# Substitutions in a minibinder against a Bacteroidales ABM domain-containing protein

The binder covered a mostly helical surface of an ABM domain-containing protein from Bacteroidales. The patch had charged side chains at both ends, and between them lay a mixture of small, polar and hydrophobic residues.

Target sequence, possibly one domain of the protein: MIRLNVFVRVNETNREKAIEAAKELTACSLKEEGCIAYDTFESSTRRDVFMICETWQNAEVLAAHEKTAHFAQYVGIIQELAEMKLEKFEF

Starting minibinder, 90 residues: REREIARLQGQAAVIIERMRRTALRNGIPRDVANAFAKQLKKLRAKSALKFFELFVSIFREEFTRDDLREFTRLFRQVLALKRRVDRLRQ

This is the structural model for those sequences.
Amino acid sequence: MIRLNVFVRVNETNREKAIEAAKELTACSLKEEGCIAYDTFESSTRRDVFMICETWQNAEVLAAHEKTAHFAQYVGIIQELAEMKLEKFEF
Amino acid sequence: REREIARLQGQAAVIIERMRRTALRNGIPRDVANAFAKQLKKLRAKSALKFFELFVSIFREEFTRDDLREFTRLFRQVLALKRRVDRLRQ
């Protein structure tokens, strides 16, 4: 399985829009075959940080996820509004 | 100033449409190519570069070598236009 932790740092001006895009990305991604877990979490101690946590069955389904229209749309929005840092783990 | 920004954005949109057609020709699904083009039109230069690089990293193997070279050449023109727009907005 593949675990992704995507840390998003965003200023107060952009925070609401970035979280809305992450919510839409989450809703779409949960419908994909091979998506084991997908959710967006706000930091309780750092207002300028939230995290998107993803678990994918294997590399093939993760590659398919990255090739979706909702990935291009919502990742594009978040990249404009915020900085993203990804941690990837195989298990 | 507003007129010049609109003119530059119009020029970029024409080139982005050529990029969309190049992606379609290489088998990238219509909804993906449409989402790419739509988002690329909105982005400022710095974010557009990141977005393009991510898109290429994902789809590189779909493109023929010649079409990837053309896709990249078109993007460089778009990037130059976006940098001009960004400067006018300062």

The covered stretch ran roughly from target Glu66 to Glu80 and faced binder helices 2 and 3. All structures and changes in binding described here were predicted by computation, and none was measured. Each mutant carried one binder substitution and was compared with the working design, the best sequence up to that point.

## Mutant 1: Glu2→Arg

On a quick pass, Glu2→Arg seemed neutral for predicted binding. Neither side chain made steady contact with the target from this position in helix 1, which probably explained why a charge reversal mattered so little. The starting sequence remained the working design.

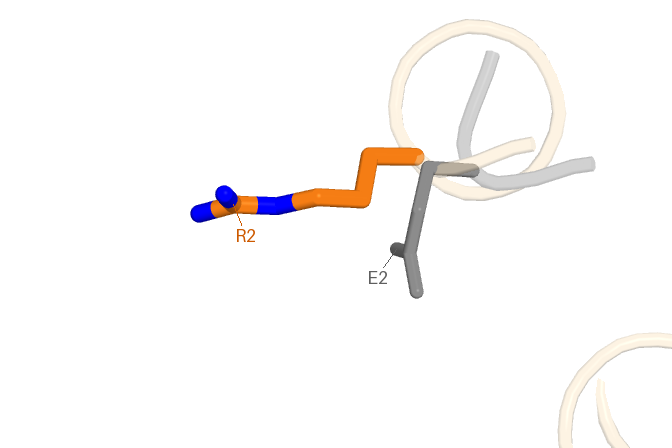
Binder Glu2→Arg, with the old side chain gray and the new one orange; target residues, blue in close-ups, were too distant to draw. In every panel, a dashed line is a polar contact in that particular model; the description keeps to bonds found in a majority of the models.

## Mutant 2: Ser47→Arg

Once Ser47→Arg was introduced, the design became a much weaker binder in the prediction. Serine, in helix 3, had rested against target Glu80 and hydrogen-bonded to it. Arginine bonded to the backbone of target Gln79 instead. Despite its complementary charge, it may have been too long to engage Glu80 from here. Ser47 stayed.

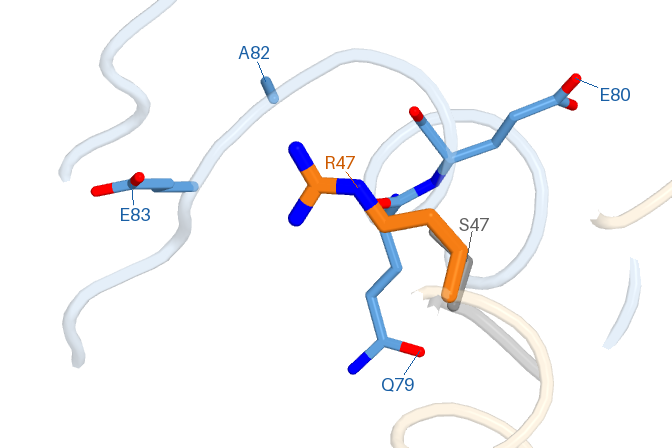
Binder Ser47→Arg beside target Gln79, Glu80, Ala82 and Glu83.

## Mutant 3: Phe51→Gln

With Phe51→Gln in place, the binder was predicted to hold the target far more loosely. The ring had extended from helix 3 onto target Ala72 and Gly76, small residues that leave room for a broad aromatic face. The mutant could not be placed reliably, perhaps because a flexible amide covered that surface poorly. It was discarded.

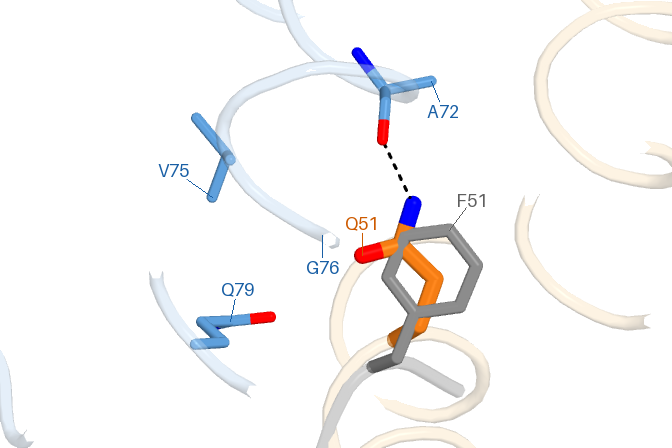
Binder Phe51→Gln with target Ala72, Val75, Gly76 and Gln79.

## Mutant 4: Phe59→Asp

The expected effect of Phe59→Asp was much weaker binding. This helix 3 phenylalanine had lain against target Lys67, and with aspartate no dependable binding arrangement emerged. Lysine offers a hydrocarbon stem as well as a charged tip, and covering the stem may have mattered more here than pairing charges. Phe59 was retained.

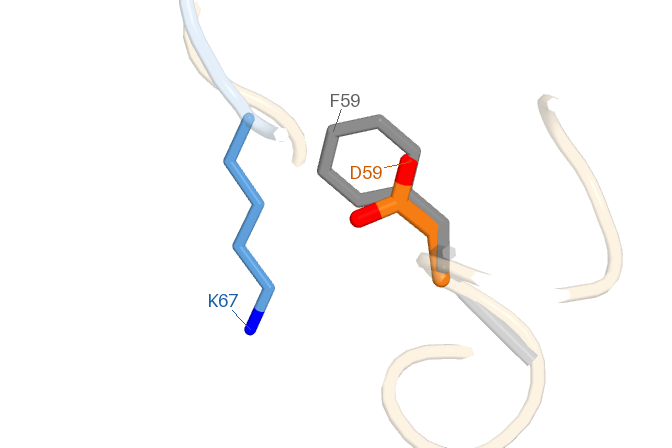
Binder Phe59→Asp overlaid on the working design's pose, beside target Lys67.

## Mutant 5: Gln39→Glu

Incorporating Gln39→Glu was predicted to boost affinity. Glutamine, in helix 2, had touched target Gly76 and Ile77, whereas glutamate settled against target Gln73. Binder Ser47 also gained a hydrogen bond to the backbone of target Gln79. The new charge formed no salt bridge, so the benefit may have come from a small shift in seating. This mutant became the working design.

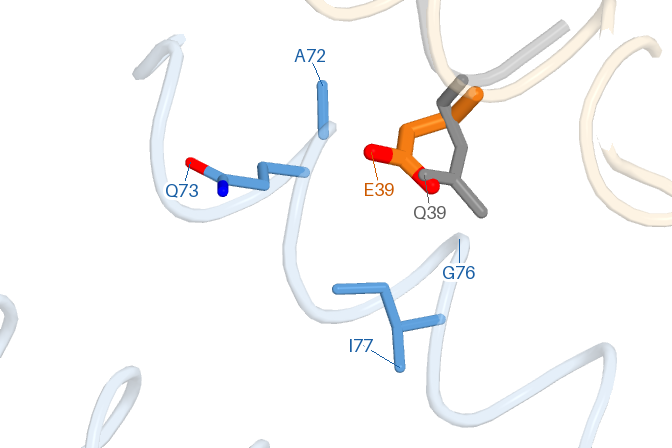
Binder Gln39→Glu with target Ala72, Gln73, Gly76 and Ile77.

## Mutant 6: Arg44→Asn

For Arg44→Asn, computed affinity was far lower than the working design's. Arg44, in the loop between helices 2 and 3, had leaned on target Glu80 and hydrogen-bonded to it through its own backbone. Asparagine only grazed Glu80, and binder Ser47 lost its bond to that residue too, suggesting a disturbed loop. Arg44 was kept.

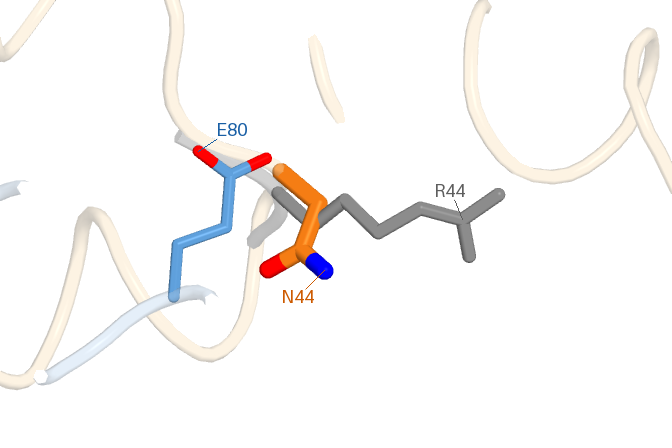
Binder Arg44→Asn next to target Glu80.

## Mutant 7: Phe51→Gln

Phe51→Gln, now made alongside Glu39, seemed to hurt predicted binding badly. The ring's contacts with target Ala72 and Gly76 again gave way to an uncertain placement. Glu39 apparently could not compensate, and the substitution was dropped.

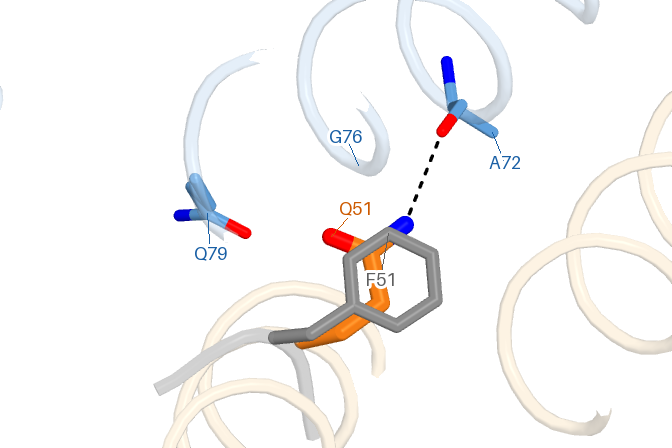
Binder Phe51→Gln near target Ala72, Gly76 and Gln79.

## Mutant 8: Arg44→Tyr

Introducing Arg44→Tyr made the modelled binder much weaker. Tyrosine preserved both the backbone hydrogen bond and the packing with target Glu80, although binder Ser47 lost its bond to the Gln79 backbone. That change hardly explained so large a decline. The working design was unchanged.

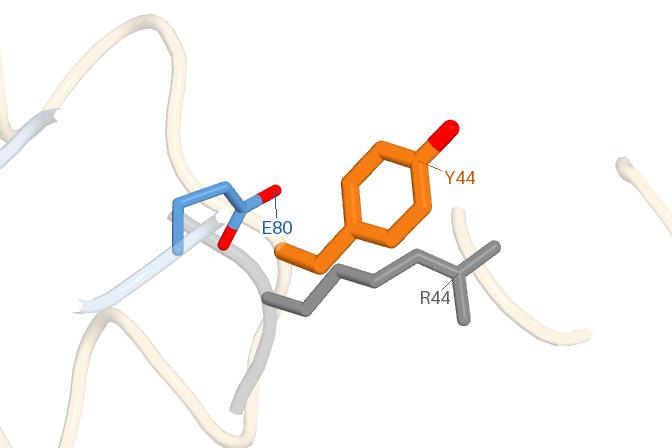
Binder Arg44→Tyr beside target Glu80.

## Mutant 9: Leu43→Ala

Once it carried Leu43→Ala, the binder was expected to bind more tightly. The loop leucine had pressed against target Glu80, which alanine scarcely reached. Binder Ala35 moved from target Ala69 to Gln73, binder Glu39 picked up target Gly76, and binder Ser47 lost its bond to the Gln79 backbone, which was evidently dispensable. Removing hydrophobic bulk beside a carboxylate may have let helix 2 settle better. Ala43 joined Glu39 in the working design.

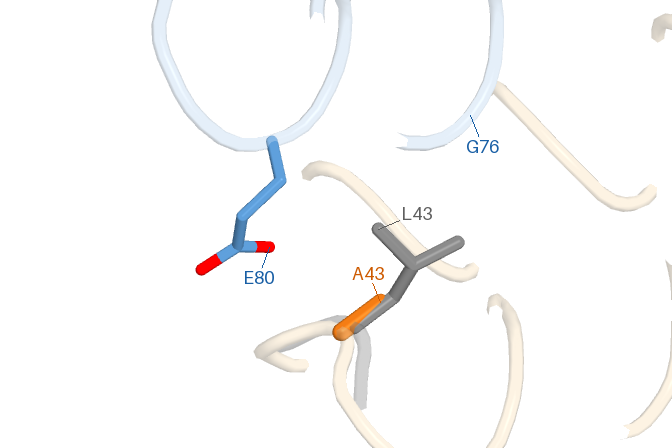
Binder Leu43→Ala with target Gly76 and Glu80.

## Mutant 10: Glu62→Asp

The predicted effect of Glu62→Asp was that binding became neither stronger nor weaker. Both acids formed a salt bridge from helix 3 to target Lys67, whose flexibility probably absorbed the difference in length. Glu62 remained.

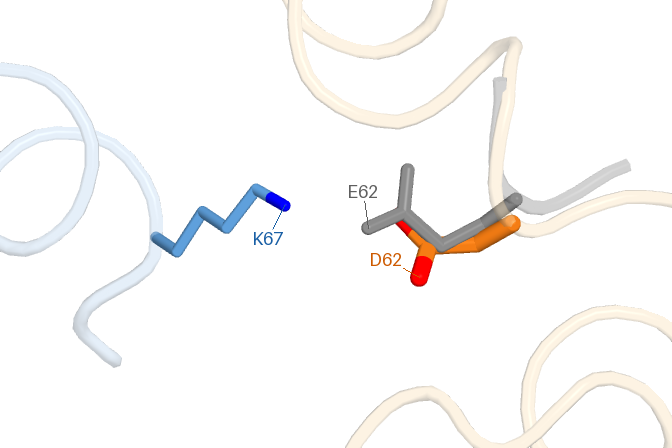
Binder Glu62→Asp next to target Lys67.

## Mutant 11: Phe36→Leu

Incorporating Phe36→Leu sharply reduced computed affinity. The helix 2 phenylalanine had only brushed target Ala72, yet the leucine mutant lacked a well-defined position on the target. Direct contacts did not account for this, though the ring may have supported the binder's own fold. Phe36 stayed.

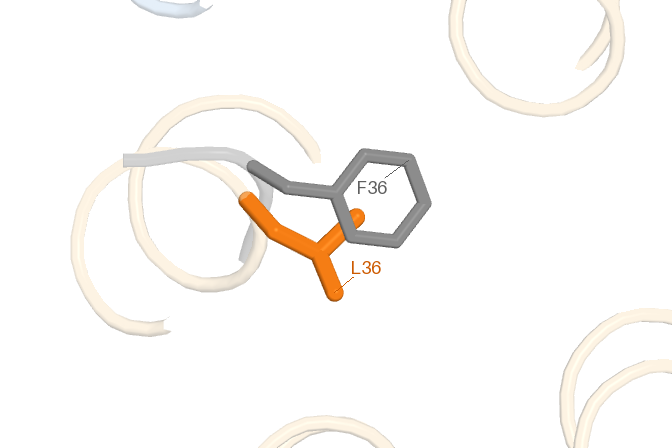
Binder Phe36→Leu, with no target residue near enough to draw.

## Mutant 12: Asp31→Arg

For Asp31→Arg, predicted affinity fell far below that of the working design. Aspartate, in helix 2, had sat against target Ala69, and arginine left the complex poorly defined. No salt bridge had been at stake, and the effects of added bulk and reversed charge could not be separated. The mutant was set aside.

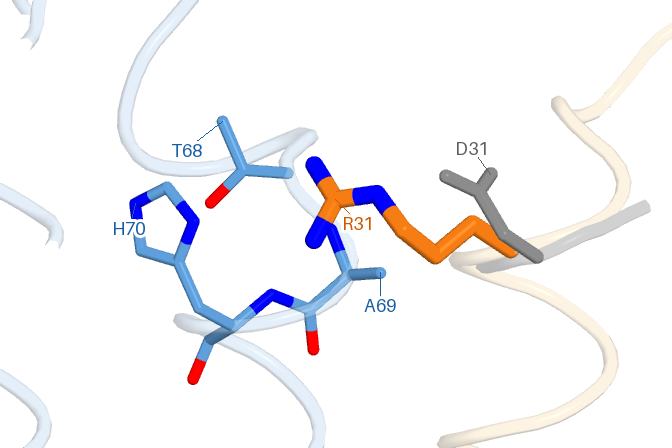
Binder Asp31→Arg overlaid on the working design's pose, with target Thr68, Ala69 and His70.

## Mutant 13: Ser47→His

At a glance, Ser47→His appeared very harmful to modelled binding. Histidine lay against target Gln79 and Glu80 but lacked serine's hydrogen bond to Glu80. As with arginine, a new contact seemed a poor exchange for that short polar link. Serine was retained.

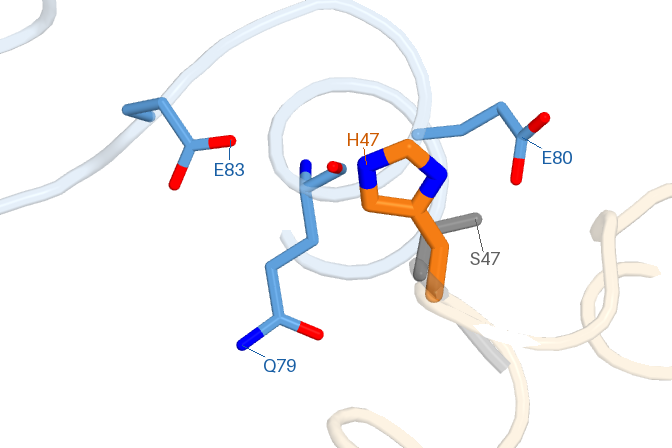
Binder Ser47→His with target Gln79, Glu80 and Glu83.

## Mutant 14: Phe59→Gln

After Phe59→Gln was introduced, the design was predicted to be a far weaker binder. Without the ring against target Lys67, it again found no convincing placement. A neutral amide had now fared poorly as well as an acid, pointing to the loss of aromatic packing as the shared cause. Phe59 stayed.

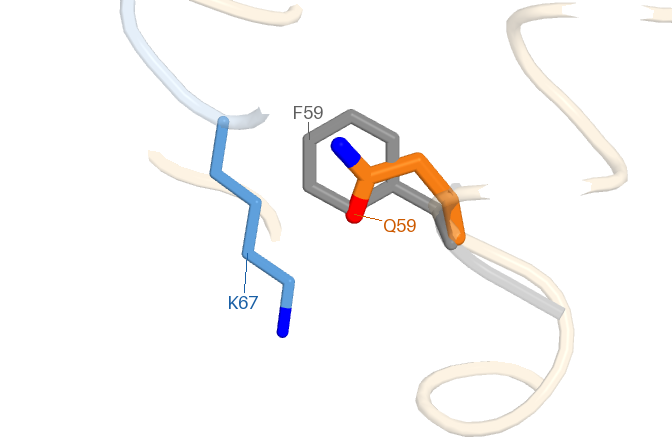
Binder Phe59→Gln superimposed on the working design's pose, near target Lys67.

## Mutant 15: Arg44→Asn

With Arg44→Asn placed next to Ala43, the binder bound much more loosely in the model. Arginine's backbone hydrogen bond to target Glu80 gave way to a glancing contact, and binder Glu39 lost target Gly76. Asparagine has the same backbone groups, so it probably acted by altering the loop's shape. It was not carried forward.

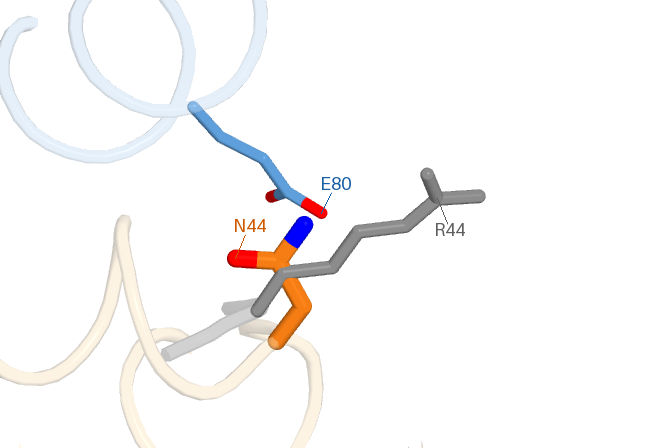
Binder Arg44→Asn alongside target Glu80.

## Mutant 16: Glu39→His

The expected result of Glu39→His was much weaker binding. Glutamate had by now spanned target Gln73, Gly76 and Ile77, while histidine touched only Gly76 and hydrogen-bonded to its backbone. Binder Ala35 lost target Gln73, and binder Arg44 lost its backbone bond to Glu80. The new bond apparently came at the expense of the wider fit, and Glu39 was kept.

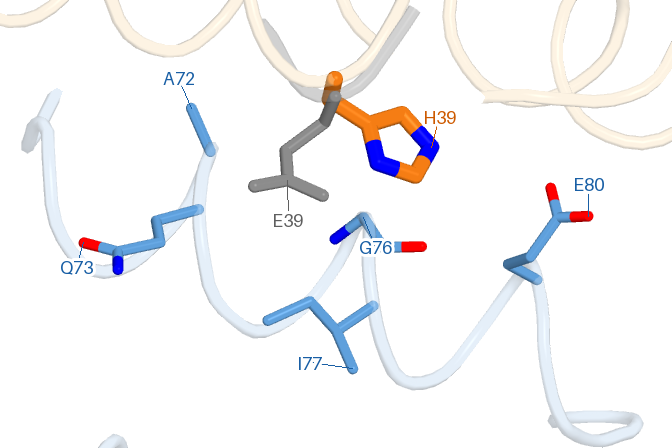
Binder Glu39→His with target Ala72, Gln73, Gly76, Ile77 and Glu80.

## Mutant 17: Ala35→Phe

Incorporating Ala35→Phe was predicted to reduce affinity greatly. Alanine had tucked against target Gln73 from helix 2, and the mutant could not be positioned with confidence. There was probably too little room for a ring between the helices. Ala35 remained.

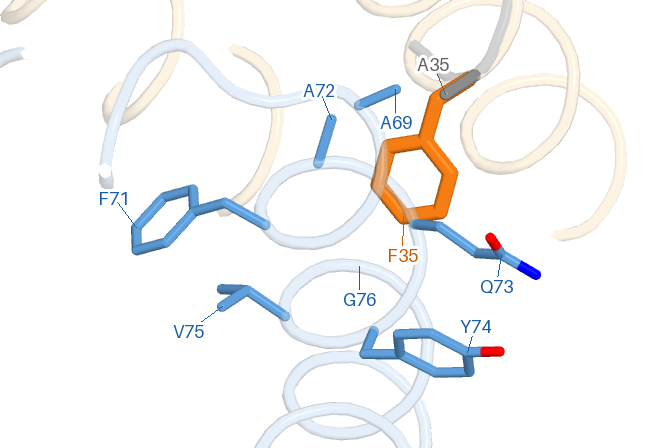
Binder Ala35→Phe overlaid on the working design's pose, among target residues including Ala69, Ala72 and Gln73.

## Mutant 18: Phe51→Tyr

For Phe51→Tyr, computed affinity was higher than the working design's. Phenylalanine had covered target Ala72 and Gly76. Tyrosine stayed on Gly76 and hydrogen-bonded to the Ala72 backbone. Binder Ala35 gained contact with Ala72, while a salt bridge between binder Lys50 and target Glu83 was lost. Unlike glutamine, tyrosine supplied a polar group while keeping the ring, which plausibly explained their opposite outcomes. Tyr51 entered the working design.

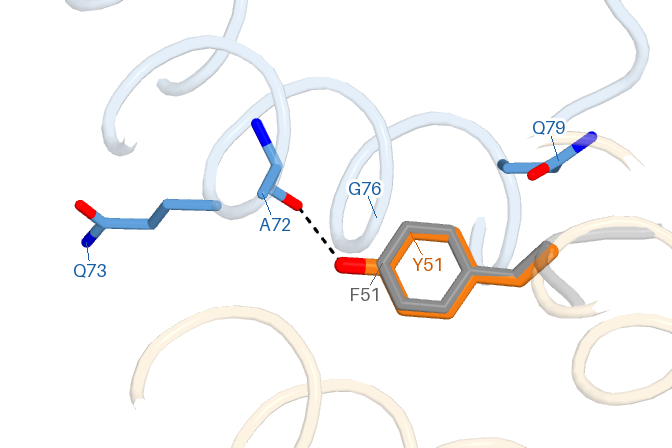
Binder Phe51→Tyr with target Ala72, Gln73, Gly76 and Gln79.

## Mutant 19: Ser47→Arg

On a second pass, Ser47→Arg seemed to hurt predicted binding severely. Serine had still touched and hydrogen-bonded to target Glu80, and this time arginine yielded no reliable complex. The intervening substitutions had apparently not relieved the need for serine, so it was kept.

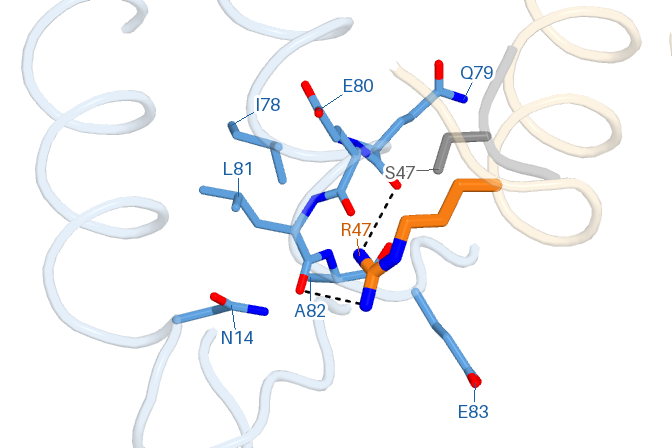
Binder Ser47→Arg among target residues including Asn14, Gln79, Glu80 and Glu83.

## The final design

The best design combined Gln39→Glu, Leu43→Ala and Phe51→Tyr, and its predicted binding was far better than that of the start.

Final sequence: REREIARLQGQAAVIIERMRRTALRNGIPRDVANAFAKELKKARAKSALKYFELFVSIFREEFTRDDLREFTRLFRQVLALKRRVDRLRQ

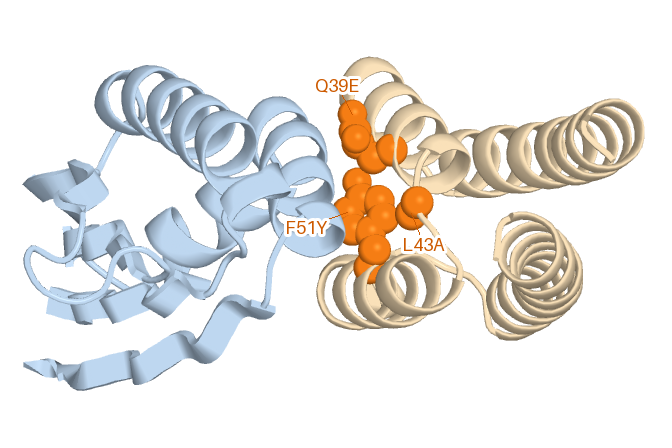
The final complex, with the target pale blue, the binder pale orange and the side chains that differ from the start as orange spheres.

At the center of the patch, the predictions favored an aromatic ring at binder position 51, preferably tyrosine, covering target Gly76 and bonding to the Ala72 backbone. On helix 2, they favored a small residue at 35 and glutamate at 39, both against target Gln73.

At the target's Glu80 end, they favored a hydrogen-bonding serine at binder position 47, arginine at 44 and alanine over leucine at 43. Target Lys67 was best served by phenylalanine at binder position 59 and either acid at 62. Binder Val32, Leu54 and Ile58 added hydrophobic packing, the last two on target Phe71, but were never varied.

The predictions argued against bulky side chains at binder positions 35 and 47, nonaromatic polar replacements at 51 and 59, histidine at 39, and asparagine or tyrosine at 44. They also favored leaving Asp31 and Phe36 in place, despite those residues' modest contact with the target.